# Designing a minibinder against a Eubacteriales acetyltransferase

The surface this binder covers is a patch of loops and short strands toward the C-terminal end of the target, an acetyltransferase from Eubacteriales (the sequence may be just one domain). It combines exposed aromatic and aliphatic side chains with glycine-rich loops. The binder is a helical protein of 63 residues.

Target sequence: MILDRCGNNVNICNMSSFSTRVETGNNSGIGYKAKITGPCTIGDNVIMGPEVYVFTKNHIIDDVNIPIKYQGSTEDKRVYIGNDCWIGCRAMLMPGVKIGKGAVVGAGAVVTKDVPDFAVVCGGYQLRF

Starting binder: SFEAEVLNDPRWRELMRELRIVTASSGDLGTLQEMIRKIVEEMISFMRETFPEYKEEIEEMIQ

Predicted structure:
């Protein structure tokens, strides 16, 4: 288990799987069975629930006459999780998203676009400052 | 500012604390999502009642 950078007092739970290009700040955690497939910056004081998935690549769809699996993938797009974020269990973070400081990502949320500082994203709701 | 007034209000901070506790919880996903939804609805009600002068800002933040 190799992190690119790791702050103090970091909790990495069992069964987690993550890229070598993951960085964490101080007092943060990677949850049980979390999966971080590529580069990800996790700030200070981040709480991450079980089974959070971070994806950094998408399949390329350039030719509709070729099955998607044969068209390759995009370059990795780093995901950023700001300081003081709370990431609920089974949340999914899509390639390149930036989660602002103090944001709350609700359990099971699928985050496809940037989340502003102090925003709340859950199910079919978002509260964005 | 609207953001500063809301973020520093004691009731908002209490609701955020409740939301964070639920977010840090494990269990049945549907139950957790319902609990979160109820807290978010209460946050919206609180803002509308407490800060009517910021009506446009409140409605823009809800999506």
């Amino acid at each position: 288990m190799i992190l690119d950078r790791c702050g103090n007092n970091v909790n990495i739970c069992n069964m987690s799987s993550f890229s070598t290009r993951v960085e964490t700040g101080n007092n943060s955690g990677i949850g049980y069975k979390a999966k971080i497939t590529g580069p990800c910056t996790i700030g200070d004081n981040v709480i991450m629930g079980p089974e959070v998935y971070v994806f950094t690549k998408n399949h390329i769809i350039d030719d509709v006459n070729i099955p998607i699996k044969y068209q390759g993938s995009t370059e990795d797009k780093r995901v950023y999780i700001g300081n003081d974020c709370w990431i609920g269990c089974r949340a999914m973070l899509m390639p390149g998203v930036k989660i602002g400081k103090g944001a709350v990502v609700g359990a099971g949320a699928v985050v496809t676009k940037d989340v502003p500082d102090f925003a709340v994203v859950c199910g079919g709701y978002q509260l964005r400052f | 500012s609207f953001e500063a007034e809301v973020l520093n209000d004691p009731r908002w901070r209490e609701l955020m604390r409740e939301l964070r506790i639920v977010t840090a919880s494990s269990g049945d996903l549907g139950t957790l999502q319902e609990m979160i939804r109820k807290i978010v609805e209460e946050m919206i009600s609180f803002m509308r009642e407490t800060f009517p002068e910021y009506k446009e800002e409140i409605e823009e933040m809800i999506q």

Nothing here is measured: every structure and every effect on binding is a prediction.

At the start, binder helix 1 gathers around target F129, helix 2 lies across W86 and V104, helix 3 runs from A107 to L127, and the binder's tail follows target Q126 to F129. Substitutions are always in the binder, and each mutant is compared with the parent sequence, the best design so far.

1. What does L29W do in helix 3? It makes a poorer predicted binder. L29 rests against target A107 and G108, whereas the mutant has no reliable docked position. That small-residue loop may offer no pocket for an indole ring.

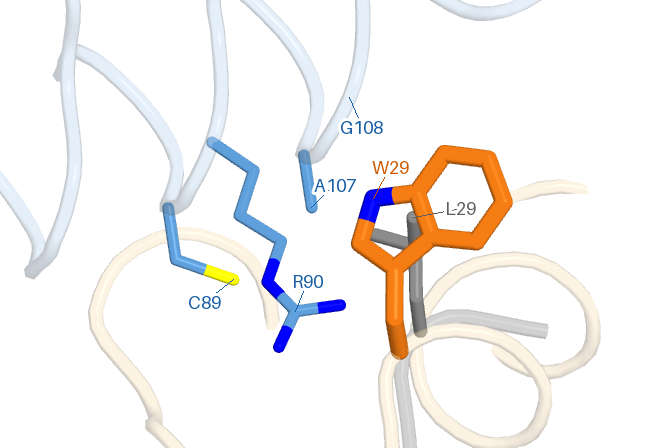
L29W beside target C89, R90, A107 and G108, with the old side chain in gray, the new one in orange and target residues in blue. Here and below, any dashes link polar atoms that lie close in one sampled model; some don't hold up in repeat predictions, and the text doesn't count them.

2. How does A24T fare in helix 2? This mutant is a poorer predicted binder. A24 touches target W86, and with threonine the model cannot place the binder with confidence. A hydroxyl group may be unwelcome beside this hydrophobic surface.

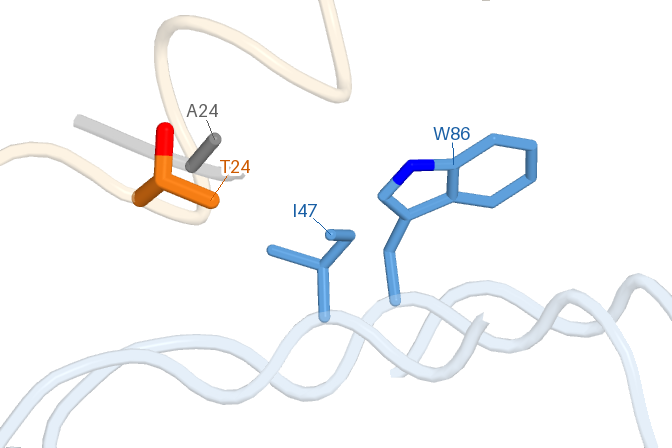
A24T with target I47 and W86.

3. What about L19M, L29M and R37K together? The result is a poorer predicted binder. In the parent sequence, L19 meets target V104 and V120, L29 meets A107 and G108, and R37 lies against Y125. The substitutions preserve hydrophobicity or charge, yet the docking is uncertain and none can be singled out.

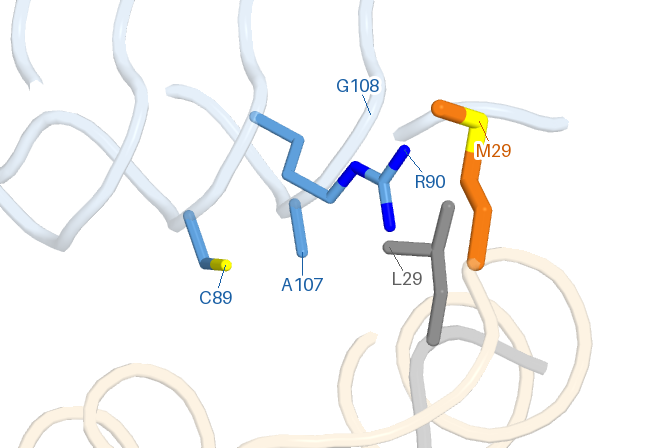
L29M with target C89, R90, A107 and G108.

4. What happens with F2R, R20Q and R37F? They give a poorer predicted binder, with no dependable pose. Originally F2 sits against target F129, R37 against Y125, and R20 against W86 while hydrogen bonding to the G102 backbone. Replacing an aromatic contact with a charge could be costly, as could shortening residue 20.

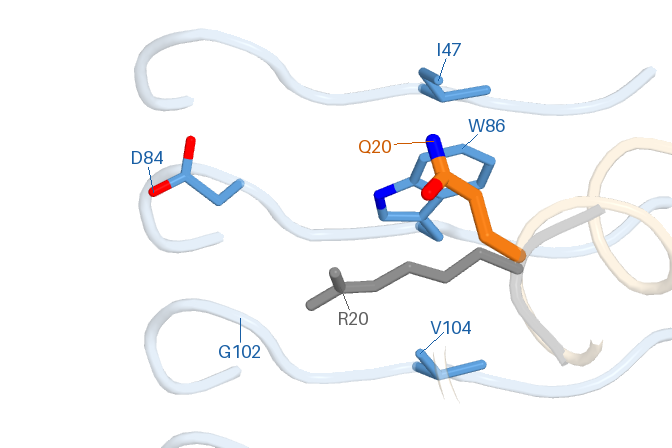
R20Q, overlaid on the parent's pose, with target I47, D84, W86, G102 and V104.

5. And F2L with R37L and E41R? This too is a poorer predicted binder. The substitutions remove the ring touching target F129 and alter both R37, which leans on Y125, and E41, which hydrogen bonds to it. Arginine cannot accept a hydrogen bond as glutamate does, but the mutant's placement is too uncertain to establish a cause.

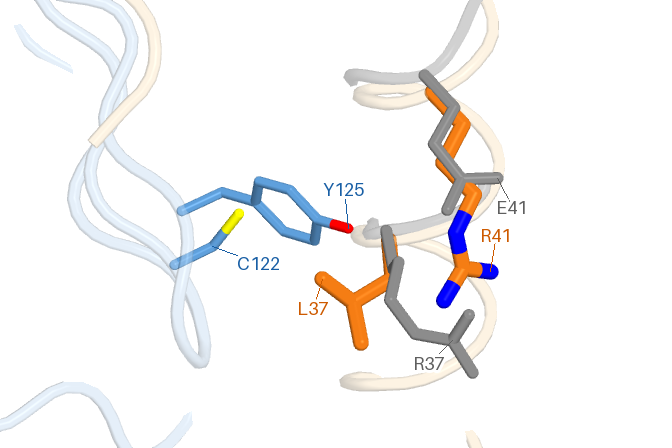
R37L and E41R with target C122 and Y125.

6. What comes of A24E, L29E and L32F? The mutant is a poorer predicted binder and finds no convincing pose. Charges replace the nonpolar groups touching target W86 and the A107–G108 loop, while a ring replaces the leucine against A107. Either burying charge or crowding the loop might be responsible.

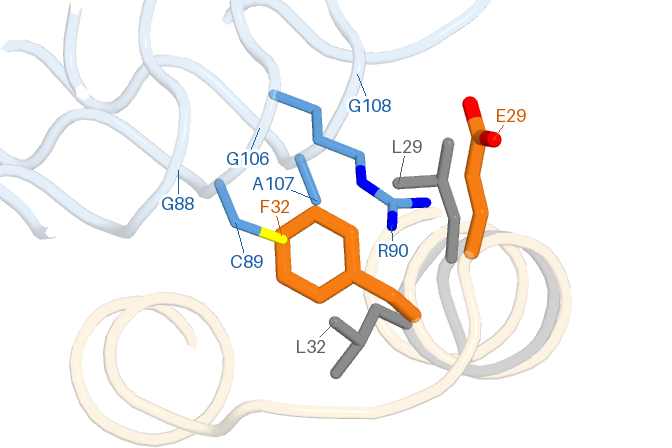
L29E and L32F, overlaid on the parent's pose, with target G88, C89, R90, G106, A107 and G108.

7. How do T23Y, L32Y and I36W perform? Together they make a poorer predicted binder. T23 contacts target W86 and V104, L32 contacts A107, and I36 contacts G106 and C122. With aromatics at all three, no clear binding mode emerges, perhaps because their bulk holds the helices off the surface.

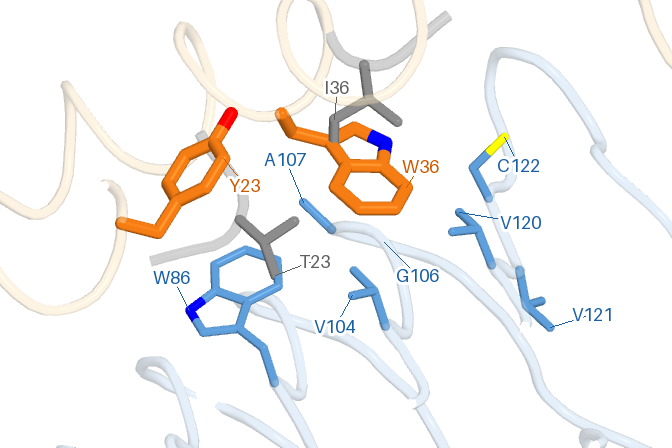
I36W and T23Y with target W86, V104, G106, A107, V120, V121 and C122.

8. What is the effect of R37V, M61Y and Q63H? Again the mutant is a poorer predicted binder, and its docking is unresolved. In the parent sequence R37 touches target Y125, M61 lies along L127 to F129, and the backbones of M61 and Q63 hydrogen bond to those of R128 and Q126. Such bonds need no particular side chain, but new side chains could disturb the fit that supports them.

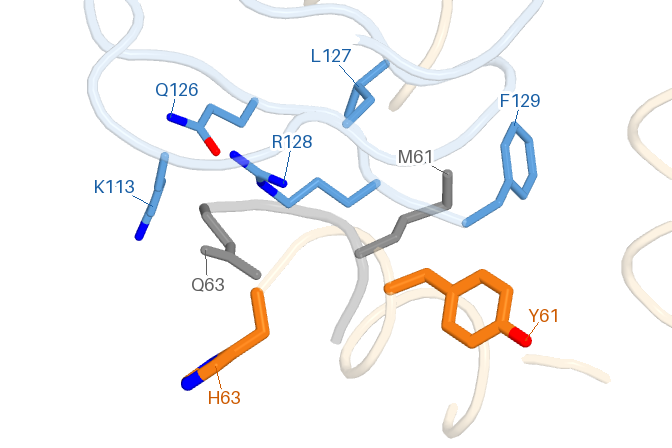
M61Y and Q63H, overlaid on the parent's pose, with target K113, Q126, L127, R128 and F129.

9. Where do T23A, S26G and I36E lead? They produce a far better predicted binder, which becomes the parent sequence. Residue 23 trades its contacts with target W86 and V104 for a backbone hydrogen bond to C89. G26 grazes P50, where serine had no lasting contact. E36 keeps isoleucine's contacts with G106 and C122, and adds both contact with A107 and a hydrogen bond to its backbone. Elsewhere, binder M16, L19 and R37 gain contacts with V120, C122 and G123, respectively. A smaller residue 23 may let the helix settle closer while glutamate satisfies an exposed backbone NH, though this mutant cannot separate their contributions.

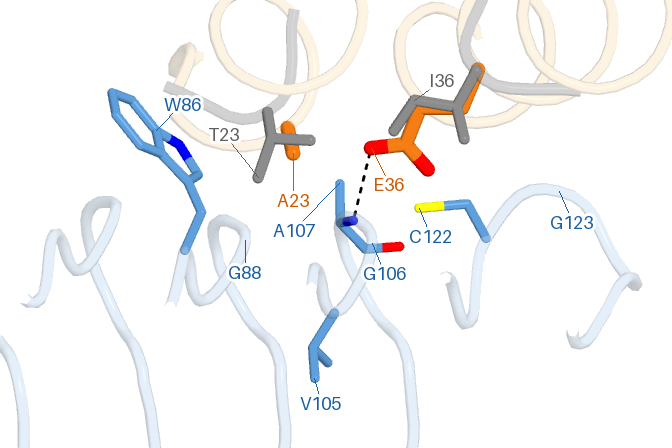
T23A and I36E with target W86, G88, V105, G106, A107, C122 and G123.

10. What does A24V do on this background? It yields a better predicted binder and is carried forward. Alanine reaches only target W86, while valine also reaches I47, M48 and G49. Threonine has a similar shape, so the contrast with mutant 2 suggests a preference for nonpolar bulk, although the two have different parents.

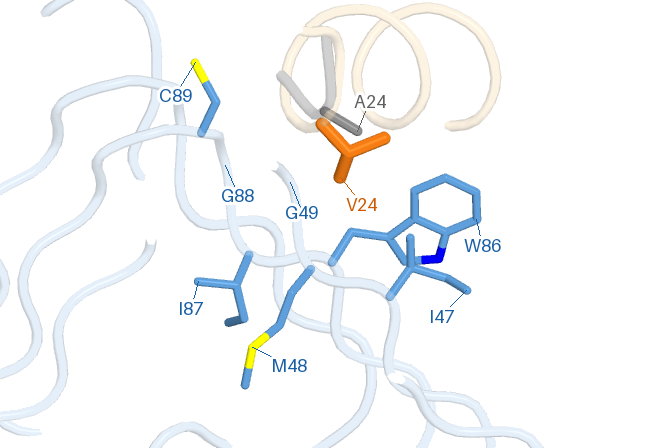
A24V with target I47, M48, G49, W86, I87, G88 and C89.

11. How does the combination of L7V, E41R and M61H compare? It is a poorer predicted binder. The shorter V7 keeps target F129 but loses F118. R41 only brushes Y125, without glutamate's hydrogen bond. H61 retains R128 and F129 and adds a hydrogen bond to the R128 backbone, but gives up L127. Binder M47 also gains contact with F129, yet the losses apparently outweigh these additions.

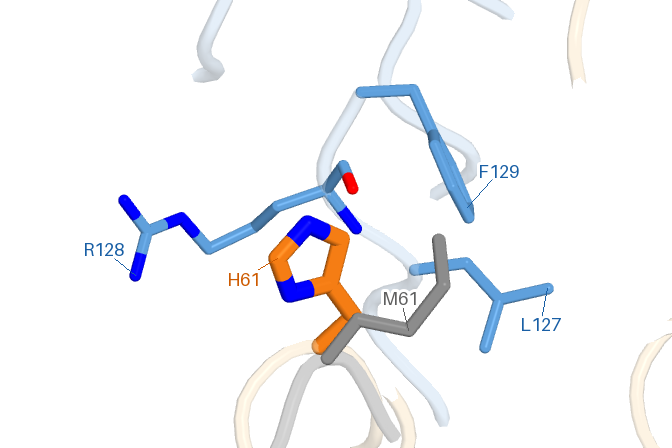
M61H with target L127, R128 and F129.

12. What about E3Q alone, in helix 1? The mutant is about as good a predicted binder as the parent sequence, which stays. Both side chains rest on target F129, suggesting that this contact does not depend on charge.

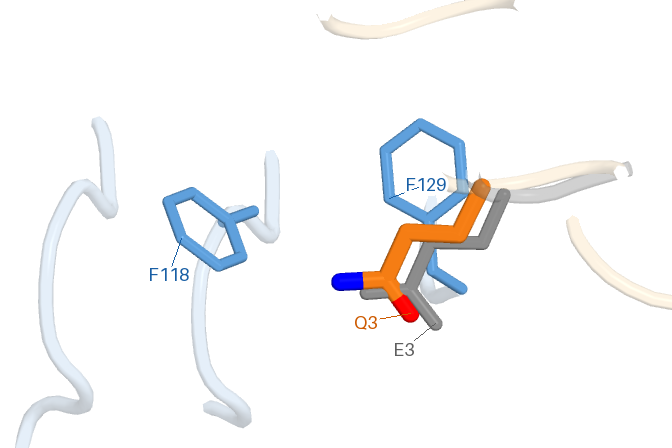
E3Q with target F118 and F129.

13. And E3Q together with I21E and E56K? This is a better predicted binder, and all three substitutions are kept. Q3 still touches target F129, residue 21 only skims W86 before and after, and residue 56 in helix 4 has no persistent target contact either way. Binder Q63 gains contact with Q126, while R20 loses contact with V104. Since E3Q alone changes little, the gain probably involves I21E or E56K, but the contacts do not explain it.

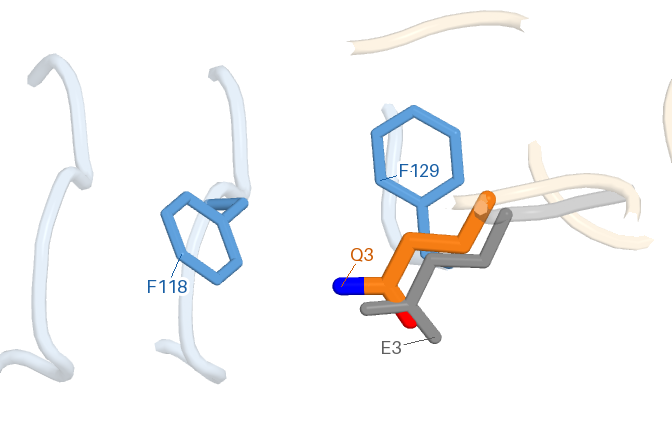
E3Q in the triple mutant, with target F118 and F129.

14. What follows from A23N, V24S and I62V? A poorer predicted binder results. N23 hydrogen bonds to the backbones of target W86 and V105, but alanine's backbone bond to C89 disappears. S24 keeps only W86, losing I47 to G49. V62 touches Y125 and L127 just as isoleucine does, while binder Q63 loses some contact with Q126. The new polar bonds seem not to repay these losses.

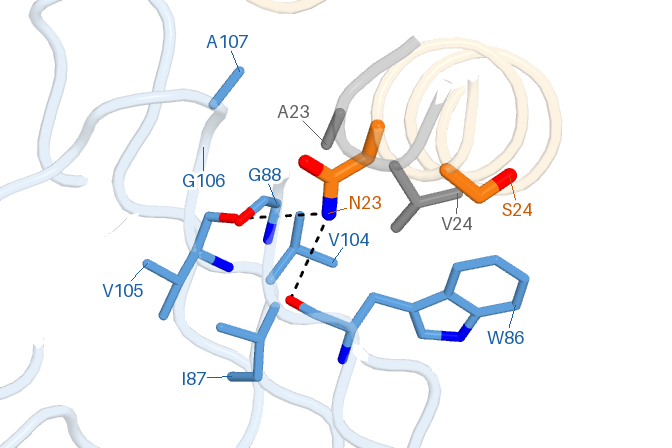
A23N and V24S with target W86, I87, G88, V104, V105, G106 and A107.

15. What does the reversion E36I do? It makes a far poorer predicted binder, with no trustworthy pose. E36 nestles against target G106, A107 and C122 and hydrogen bonds to the A107 backbone, which isoleucine's side chain cannot do. This single substitution shows that the design depends on E36, plausibly through that bond.

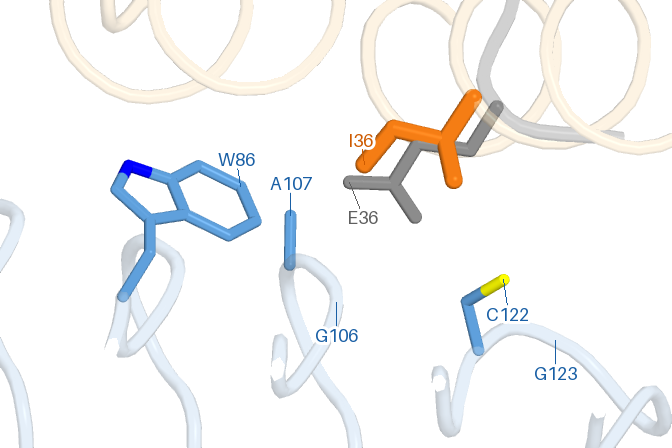
E36I with target W86, G106, A107, C122 and G123.

16. How does I44L fare in helix 3? The mutant is a far poorer predicted binder. I44 fits against target Y125 and L127, whereas the leucine version cannot be docked confidently. The two residues are isomers, so the position of the branch may matter more than hydrophobicity alone.

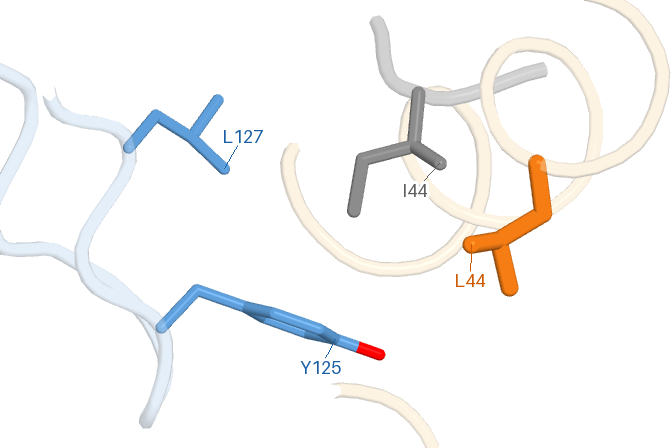
I44L, overlaid on the parent's pose, with target Y125 and L127.

The best design is mutant 13, carrying E3Q, I21E, T23A, A24V, S26G, I36E and E56K. It is a far better predicted binder than the start, and its interface is modelled with confidence.

Final binder: SFQAEVLNDPRWRELMRELREVAVSGGDLGTLQEMERKIVEEMISFMRETFPEYKKEIEEMIQ

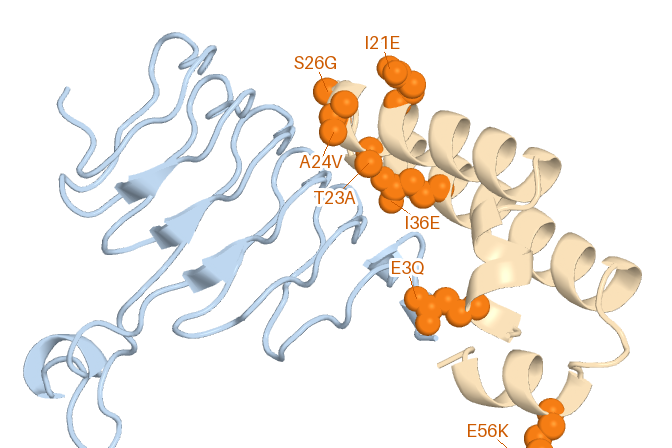
The final complex, with the target pale blue, the binder pale orange and side chains that differ from the start as orange spheres.

What does this target want from a binder? The predictions most clearly favor glutamate at binder position 36, hydrogen bonding to the target A107 backbone, isoleucine at 44 against Y125 and L127, and valine at 24 between W86 and the I47–G49 loop. Combined substitutions give less direct support to a small residue at 23, glutamate at 41 beside Y125, and hydrophobic L7 and M61 reaching F118 and L127. Binder F2, V6 and W12 surround target F129, M16 and L19 cover V120, and the tail pairs with the backbone of Q126 and R128. Position 3 accepts glutamate or glutamine.

The predictions argue against polar side chains at 24, tryptophan at 29 and, more tentatively, other large aromatics facing the G106–G108 loop. They also discourage isoleucine at 36 and even the conservative change to leucine at 44.